Researcher: The target is an Fe2OG dioxygenase domain-containing protein: MKRFLHYITTKFEDGRQSGGYKKLTLFYSKLLKADAYLLYYPEGSSIPPHIDNIESGKHYRLNIEIKRAEAGGIFYSEDTVFDIGRVVLFRPDINLHRVSRINKGSRLVLSFGKVV

The starting nanobody is: QVQLVESGGGLVQAGGSLRLSCTASGRTSSIIEYAWFRQAPGKEREFLATVLVSSGSPYYMDSVKGRFTISRDKGKNTVYLQMDSLKPEDTAVYYCTAEAFYSDKPEYWGQGTQVTVSS

Folding the sequences together gives this model.
């Protein structure tokens, strides 16, 4: 467990949106149009409101919040397919969405994407 | 666009009380969260307290819990920070912040209001 977590954290890259969050690619397949990421939000990070447009198809994203910040770090989206708090399925390709500033602690999310 | 204006700062003796106000204007309907920060000379900005618009739920950092109270005026775009049992180490510029769902920024900041606590 420790060795695996250390390996994962050394491979983190900056996220596409400004705001200081990091991502680790766990899986990516262009053929399957699918991916899996581990998303790490350190204290002070955020994701501003945005849409992740695609040229064709429907992008579904399943987010599982593994670690919740003590304050802030709340996910907001215009619409979702399914939302039970820590588990959210939504379409980032058509819905404005954001993550509020992490004011205390950090946030860790396991994220699976598929384009159909 | 959201603008935030803090008021209510000033000079107060240790053990005293002060109430800060923050009024939001502009496109305020999509504000989801208000917070208070402070910054003392030569120090990094410090998060103090937050309140969610939807639930009214507050959160406080340990350094101010029990002494400071964040609240909102329902129906006005105003958030308050009631500061009791003030200490000289509370001397700082106090900032109100807001986050909005429909926004061109991660968060909005006021210009700040000075609080000075004398011994």
């Amino acid at each position: 467990m420790k060795r695996f977590l250390h390996y994962i954290t050394t491979k983190f890259e900056d996220g596409r949106q400004s705001g200081g969050y990091k991502k680790l690619t766990l899986f990516y397949s262009k053929l399957l149009k699918a991916d899996a990421y581990l998303l790490y939000y350190p204290e002070g990070s955020s994701i501003p409101p945005h849409i992740d447009n695609i040229e064709s198809g429907k992008h579904y994203r399943l987010n599982i919040e593994i670690k919740r910040a003590e304050a802030g770090g709340i996910f907001y989206s215009e619409d979702t397919v399914f939302d039970i708090g820590r588990v959210v399925l939504f379409r980032p390709d058509i819905n404005l969405h954001r993550v509020s500033r992490i004011n205390k602690g950090s946030r860790l999310v396991l994220s699976f994407g598929k384009v159909v | 666009q959201v603008q935030l204006v803090e008021s209510g700062g000033g000079l107060v003796q240790a053990g005293g009380s002060l109430r800060l106000s923050c009024t939001a204007s502009g496109r305020t309907s999509s504000i989801i969260e208000y917070a208070w920060f402070r910054q003392a000379p030569g120090k990094e900005r410090e998060f103090l307290a937050t309140v969610l618009v939807s639930s009214g739920s507050p959160y406080y950092m340990d350094s101010v819990k029990g002494r400071f109270t964040i609240s909102r005026d329902k129906g006005k775009n105003t958030v308050y920070l009631q500061m009791d049992s003030l200490k000289p180490e509370d001397t700082a510029v106090y900032y109100c912040t807001a986050e909005a769902f429909y926004s061109d920024k991660p968060e909005y900041w006021g210009q700040g209001t000075q609080v000075t606590v004398s011994s």

Modeller: All structures here are computed, and every verdict on binding comes from a predicted interface score, not a measurement.

Researcher: Numbering each chain sequentially, take p.Ser103Arg in the binder's CDR3. The serine only grazes the target's Pro49.

Modeller: Predicted binding is sharply reduced from the starting design, our incumbent. No reliable pose emerges, perhaps because a long side chain does not fit there.

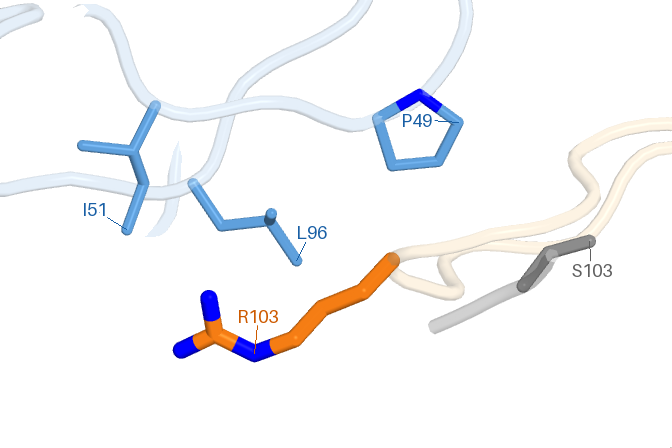
p.Ser103Arg overlaid on the earlier pose near Pro49, Ile51 and Leu96, with the old side chain gray, the new orange and target residues blue. Here and below, any dashes link polar atoms that lie close in one sampled model; the text follows the consensus of the predictions, so the two can differ.

Researcher: What about p.Phe101Val? This CDR3 ring lies against the target's Tyr76, Ser77, Glu78, Leu96 and Arg98.

Modeller: The variant is far inferior by the score and cannot be placed with confidence. Valine is hydrophobic too, but probably too small to span that patch.

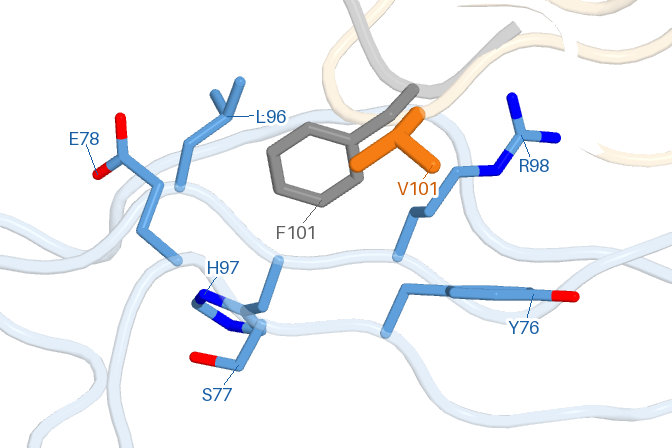
p.Phe101Val overlaid on the earlier pose, with target Tyr76, Leu96 and Arg98.

Researcher: In CDR2, Tyr59 hydrogen-bonds to the target's Glu70 and rests against it and Ala71. How does p.Tyr59His fare?

Modeller: It is predicted to be strongly deleterious, leaving the pose uncertain. Histidine keeps a ring, but may lack tyrosine's reach and nonpolar surface.

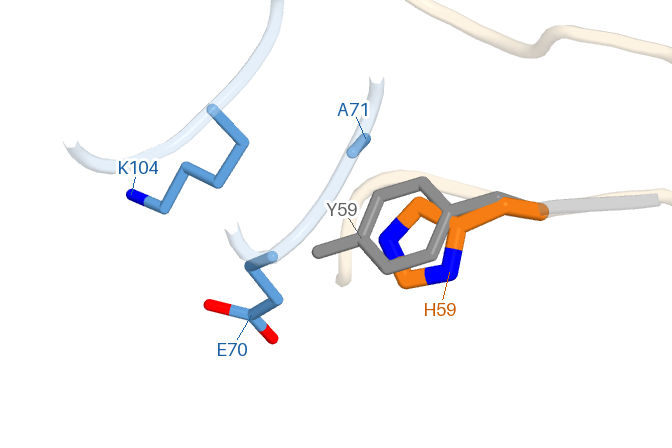
p.Tyr59His overlaid on the earlier pose, beside target Glu70, Ala71 and Lys104.

Researcher: And p.Tyr102Val, where the CDR3 tyrosine leans on the target's Leu96?

Modeller: Predicted binding is greatly reduced, and no dependable complex forms in the model. A short branched side chain presumably covers the leucine less well.

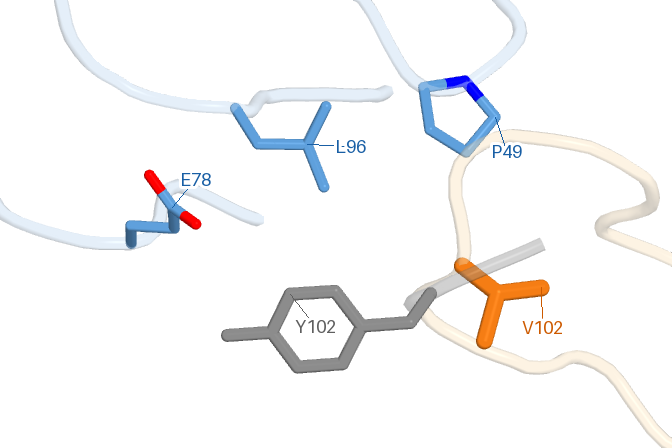
p.Tyr102Val with target Pro49, Glu78 and Leu96.

Researcher: Glu99 in CDR3 forms a salt bridge with the target's Arg98, contacts Ser100 and hydrogen-bonds to the Arg101 backbone. What does p.Glu99Thr do?

Modeller: The score makes it much inferior, with the binding mode unresolved. Threonine is neutral and shorter, so it cannot form the salt bridge and probably misses the backbone too.

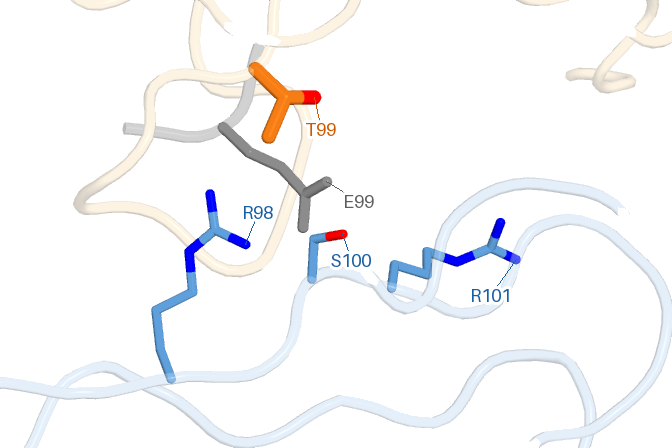
p.Glu99Thr with target Arg98, Ser100 and Arg101.

Researcher: Could p.Tyr59Arg replace the tyrosine's hydrogen bond to the target's Glu70 with a charge pair?

Modeller: That substitution is predicted to be severely deleterious, and yields no trustworthy pose. An opposite charge seems no substitute for the ring's packing, and the target's nearby Lys104 may repel it.

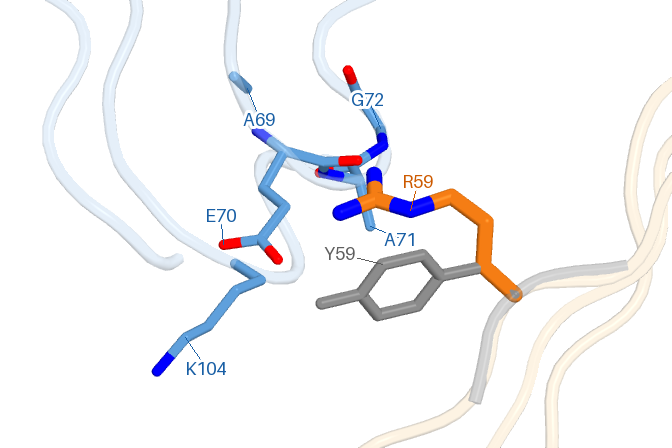
p.Tyr59Arg overlaid on the earlier pose, beside target Glu70, Ala71 and Lys104.

Researcher: Next is p.Phe101Asn, replacing the ring that contacts the target's Tyr76, Leu96 and their neighbours.

Modeller: Predicted binding is heavily reduced, and placement is unreliable. A small polar amide likely supplies too little surface for this partly hydrophobic patch.

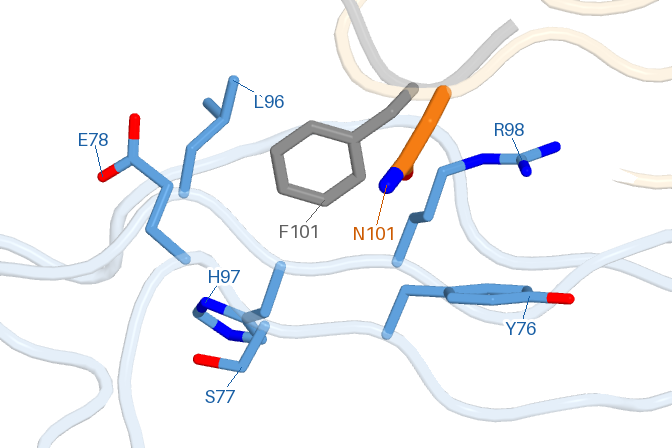
p.Phe101Asn with target Tyr76, Leu96 and Arg98.

Researcher: How about p.Ser103Ile, at the light contact with the target's Pro49?

Modeller: It is markedly inferior by the score, with no convincing pose. Since arginine does likewise, this position may need to stay small, though serine's faint contact explains little.

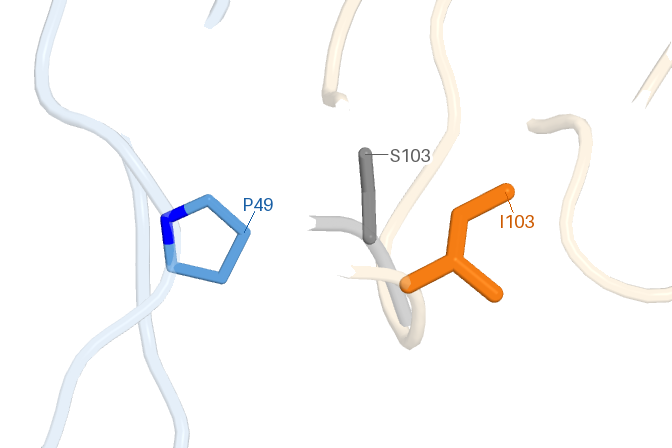
p.Ser103Ile beside target Pro49.

Researcher: Ala100 in CDR3 hydrogen-bonds through its backbone to the target's Arg98. What happens with p.Ala100Asp?

Modeller: Predicted binding is improved, and this variant becomes the incumbent. The backbone bond persists. The binder's Ile32 gains packing on Arg98, and its Glu33 on Tyr76, while Leu52 loosens from Ile74 and Pro106 loses its backbone bond to Arg98. Aspartate makes no new contact itself, so it may act through loop shape or general attraction to the target's arginines.

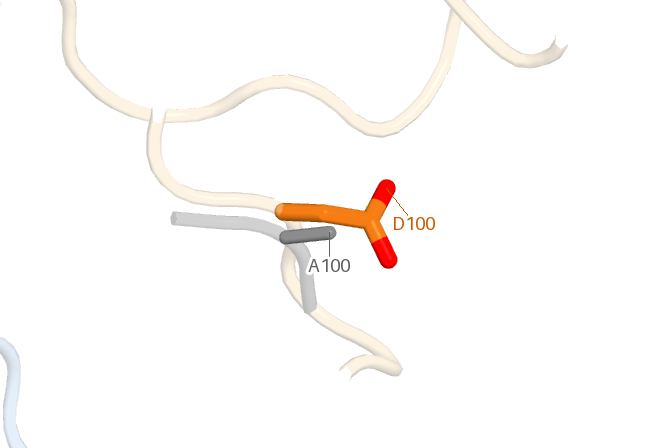
p.Ala100Asp, with no target residue close enough to be drawn.

Researcher: On that background, consider p.Asp104Tyr. This CDR3 aspartate just brushes the target's Pro48 and Pro49.

Modeller: A strongly deleterious effect is predicted, and the pose becomes doubtful. Such light contacts do not explain it; either the added bulk or the lost charge could matter.

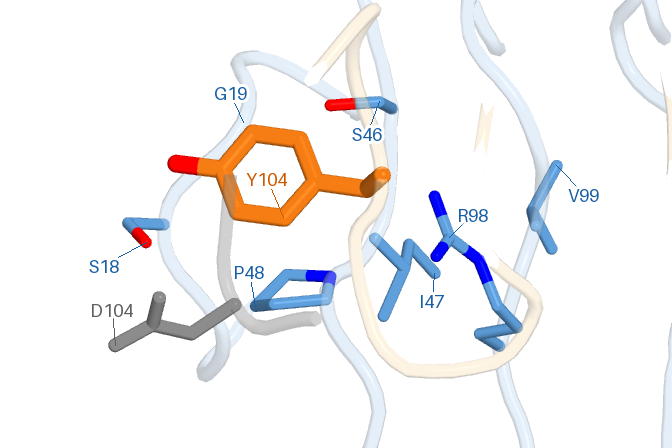
p.Asp104Tyr overlaid on the earlier pose, near target Ile47, Pro48 and Arg98.

Researcher: What does p.Tyr102Val do with Asp100 present? The tyrosine still sits against the target's Leu96.

Modeller: The variant is far inferior to the incumbent by the score. This time there is a pose, in which valine still touches Leu96 and the binder's Ile32 leaves Arg98. Merely touching the leucine seems insufficient; the ring may cover it better or support the loop.

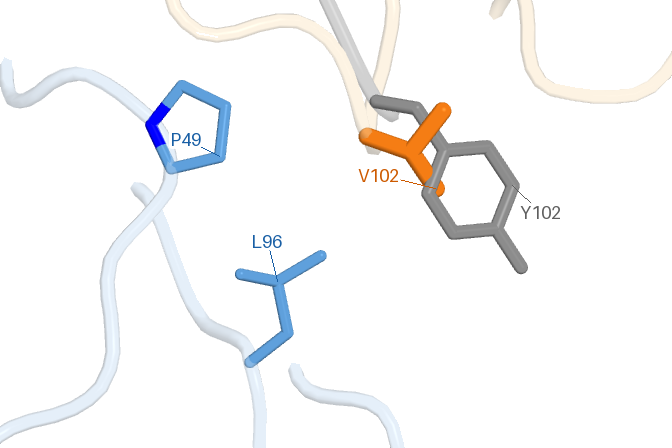
p.Tyr102Val with target Pro49 and Leu96.

Researcher: Lys105 in CDR3 makes only glancing contact with the target's Arg98. And p.Lys105Tyr?

Modeller: Predicted binding is essentially unchanged, so the incumbent stays. Tyrosine skims the target's Arg101 instead, and the binder's Glu99 adds packing on Arg98. The position looks peripheral, which would explain its tolerance.

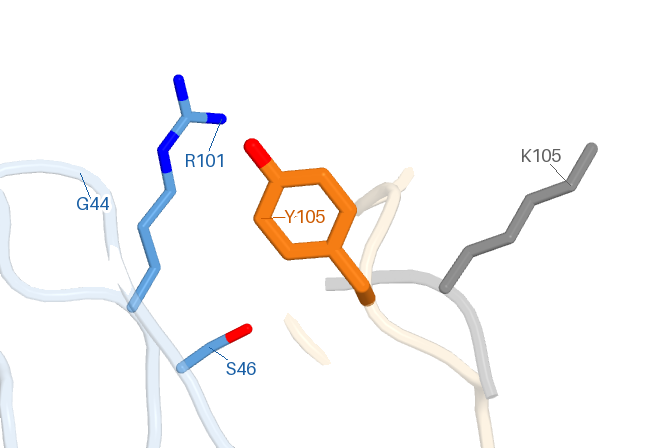
p.Lys105Tyr with target Gly44, Ser46 and Arg101.

Researcher: Then p.Asp104Glu, lengthening the acid that grazes the target's Pro48 and Pro49?

Modeller: It is predicted to be neutral and is not carried forward. Glutamate touches the prolines just as lightly, and the binder's Ile32 comes off Arg98. Set against tyrosine, this suggests that keeping the charge or avoiding a bulky ring is enough.

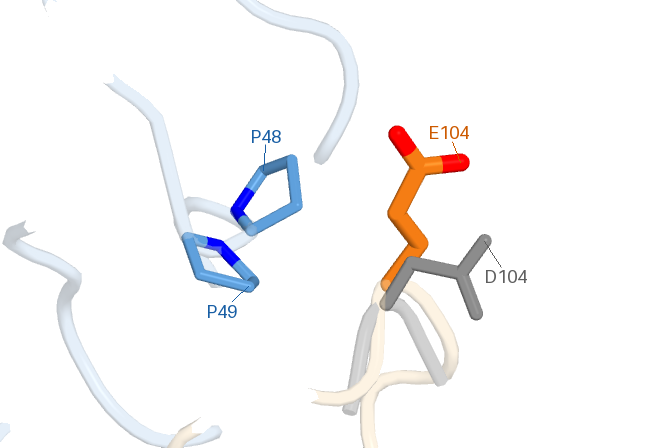
p.Asp104Glu beside target Pro48 and Pro49.

Researcher: What of p.Phe101Asp? The ring's neighbours on the target include Arg98, along with Tyr76, Ser77, Glu78 and Leu96.

Modeller: By the score it is greatly inferior, with no credible docking. Any attraction to Arg98 is probably outweighed by lost packing and repulsion from Glu78.

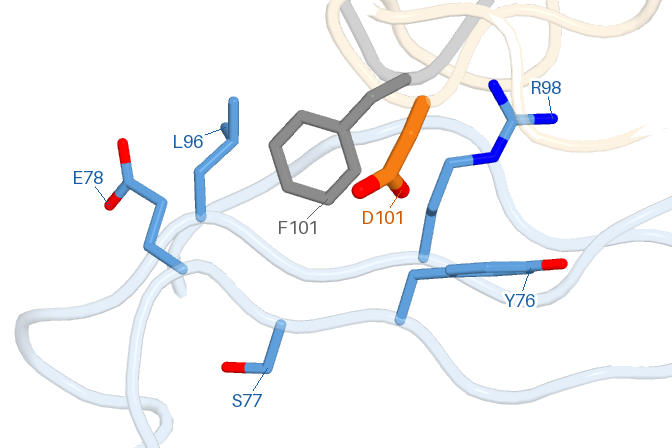
p.Phe101Asp overlaid on the earlier pose, among target Tyr76, Glu78, Leu96 and Arg98.

Researcher: In the incumbent, CDR2's Leu52 hardly reaches the target's Ile74 and Tyr76. How does p.Leu52Val compare?

Modeller: It is superior by the score and joins Asp100 in the new incumbent. Although smaller, valine packs against Ile74, so its compact branching may fit that hydrophobic strand residue better. The binder's Ile32 loses its Arg98 contact, which therefore appears dispensable.

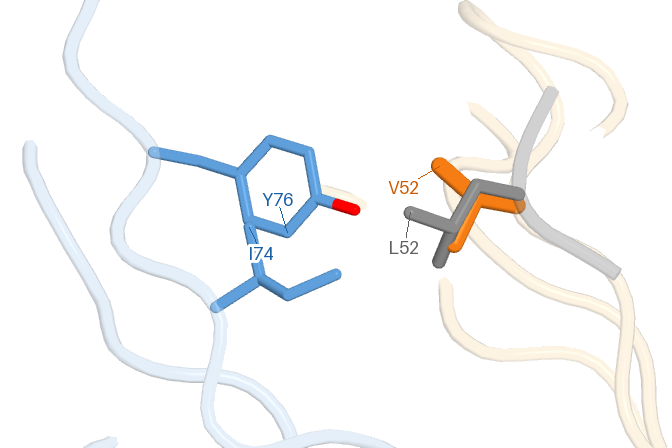
p.Leu52Val with target Ile74 and Tyr76.

Researcher: Tyr59 now packs against the target's Lys104 as well as Glu70 and Ala71, and keeps its hydrogen bond. What about p.Tyr59Leu?

Modeller: Predicted binding is reduced, so tyrosine stays. Leucine retains the packing on Glu70 and Ala71, but loses the hydrogen bond and the Lys104 contact. Nonpolar bulk apparently does part of the job. The drop is milder than with histidine or arginine, though those sit on a different background.

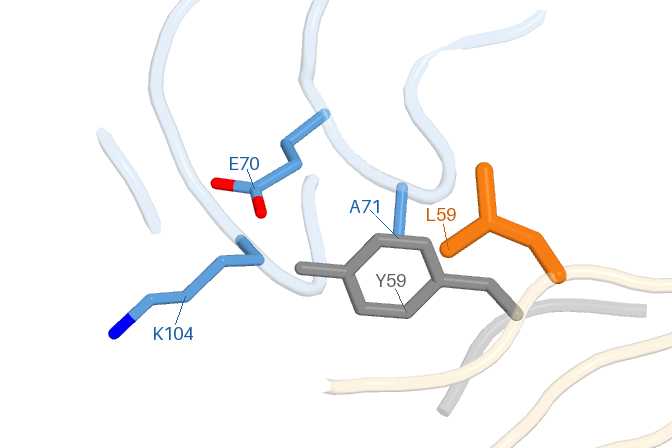
p.Tyr59Leu with target Glu70, Ala71 and Lys104.

Researcher: And p.Phe101Pro, where the ring still spans the target's Tyr76 to Glu78, Leu96 and Arg98?

Modeller: Proline is predicted to be highly deleterious, giving no settled pose. Like the other replacements here it lacks the broad aromatic face, and it may also distort the CDR3 backbone.

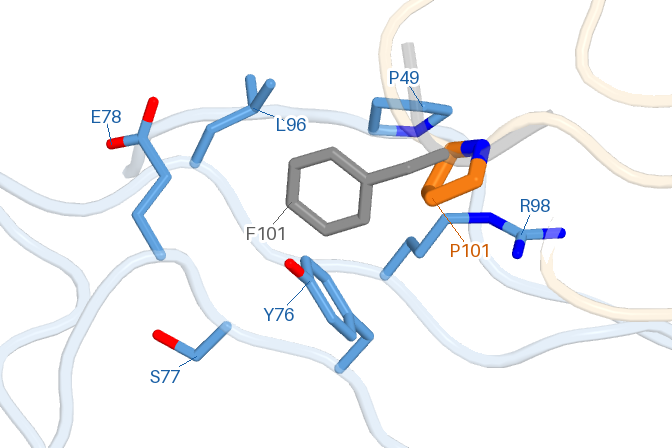
p.Phe101Pro with target Tyr76, Glu78, Leu96 and Arg98.

Researcher: Which design comes out best overall?

Modeller: It is p.Leu52Val/p.Ala100Asp, far superior to the start by the score, with a confidently predicted interface: QVQLVESGGGLVQAGGSLRLSCTASGRTSSIIEYAWFRQAPGKEREFLATVVVSSGSPYYMDSVKGRFTISRDKGKNTVYLQMDSLKPEDTAVYYCTAEDFYSDKPEYWGQGTQVTVSS

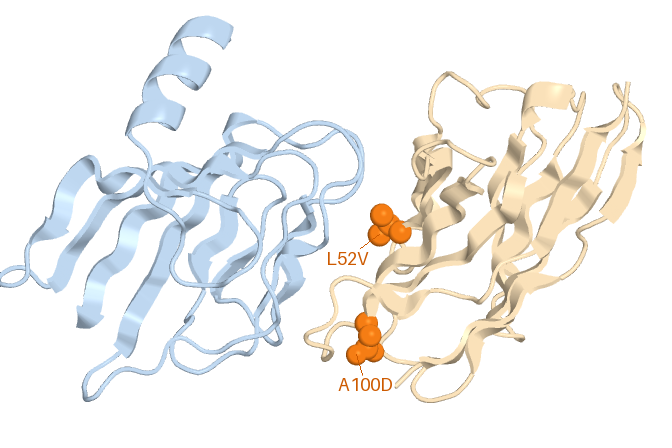
The final complex, target pale blue and binder pale orange, with the side chains changed from the start as orange spheres.

Researcher: What does this target want from a binder?

Modeller: The predictions favor aromatic side chains at three binder positions: Phe101 across the target's Tyr76, Leu96 and Arg98 patch, Tyr102 on Leu96, and Tyr59 packing around Ala71 while hydrogen-bonding to Glu70. They also favor Glu99 paired with the target's Arg98, aspartate at binder position 100, and a compact valine at 52 against the target's Ile74.

Other modelled contacts are untested by substitution. The binder's Glu107 forms a salt bridge with Arg101, Glu33 hydrogen-bonds to Tyr76 and Ser100, Ile32 rests on Tyr76, and framework Phe47 and Met61 cover the Ala71, Asn103 and Lys104 edge.

On the binder, position 104 accepts either acid, and 105 lysine or tyrosine. The predictions argue against replacing those three aromatics, removing Glu99, or adding bulk at Ser103, whose backbone bonds to the target's Arg98 in the final model. A large ring at 104 is also disfavored, so a residue with little target contact is not necessarily free to change.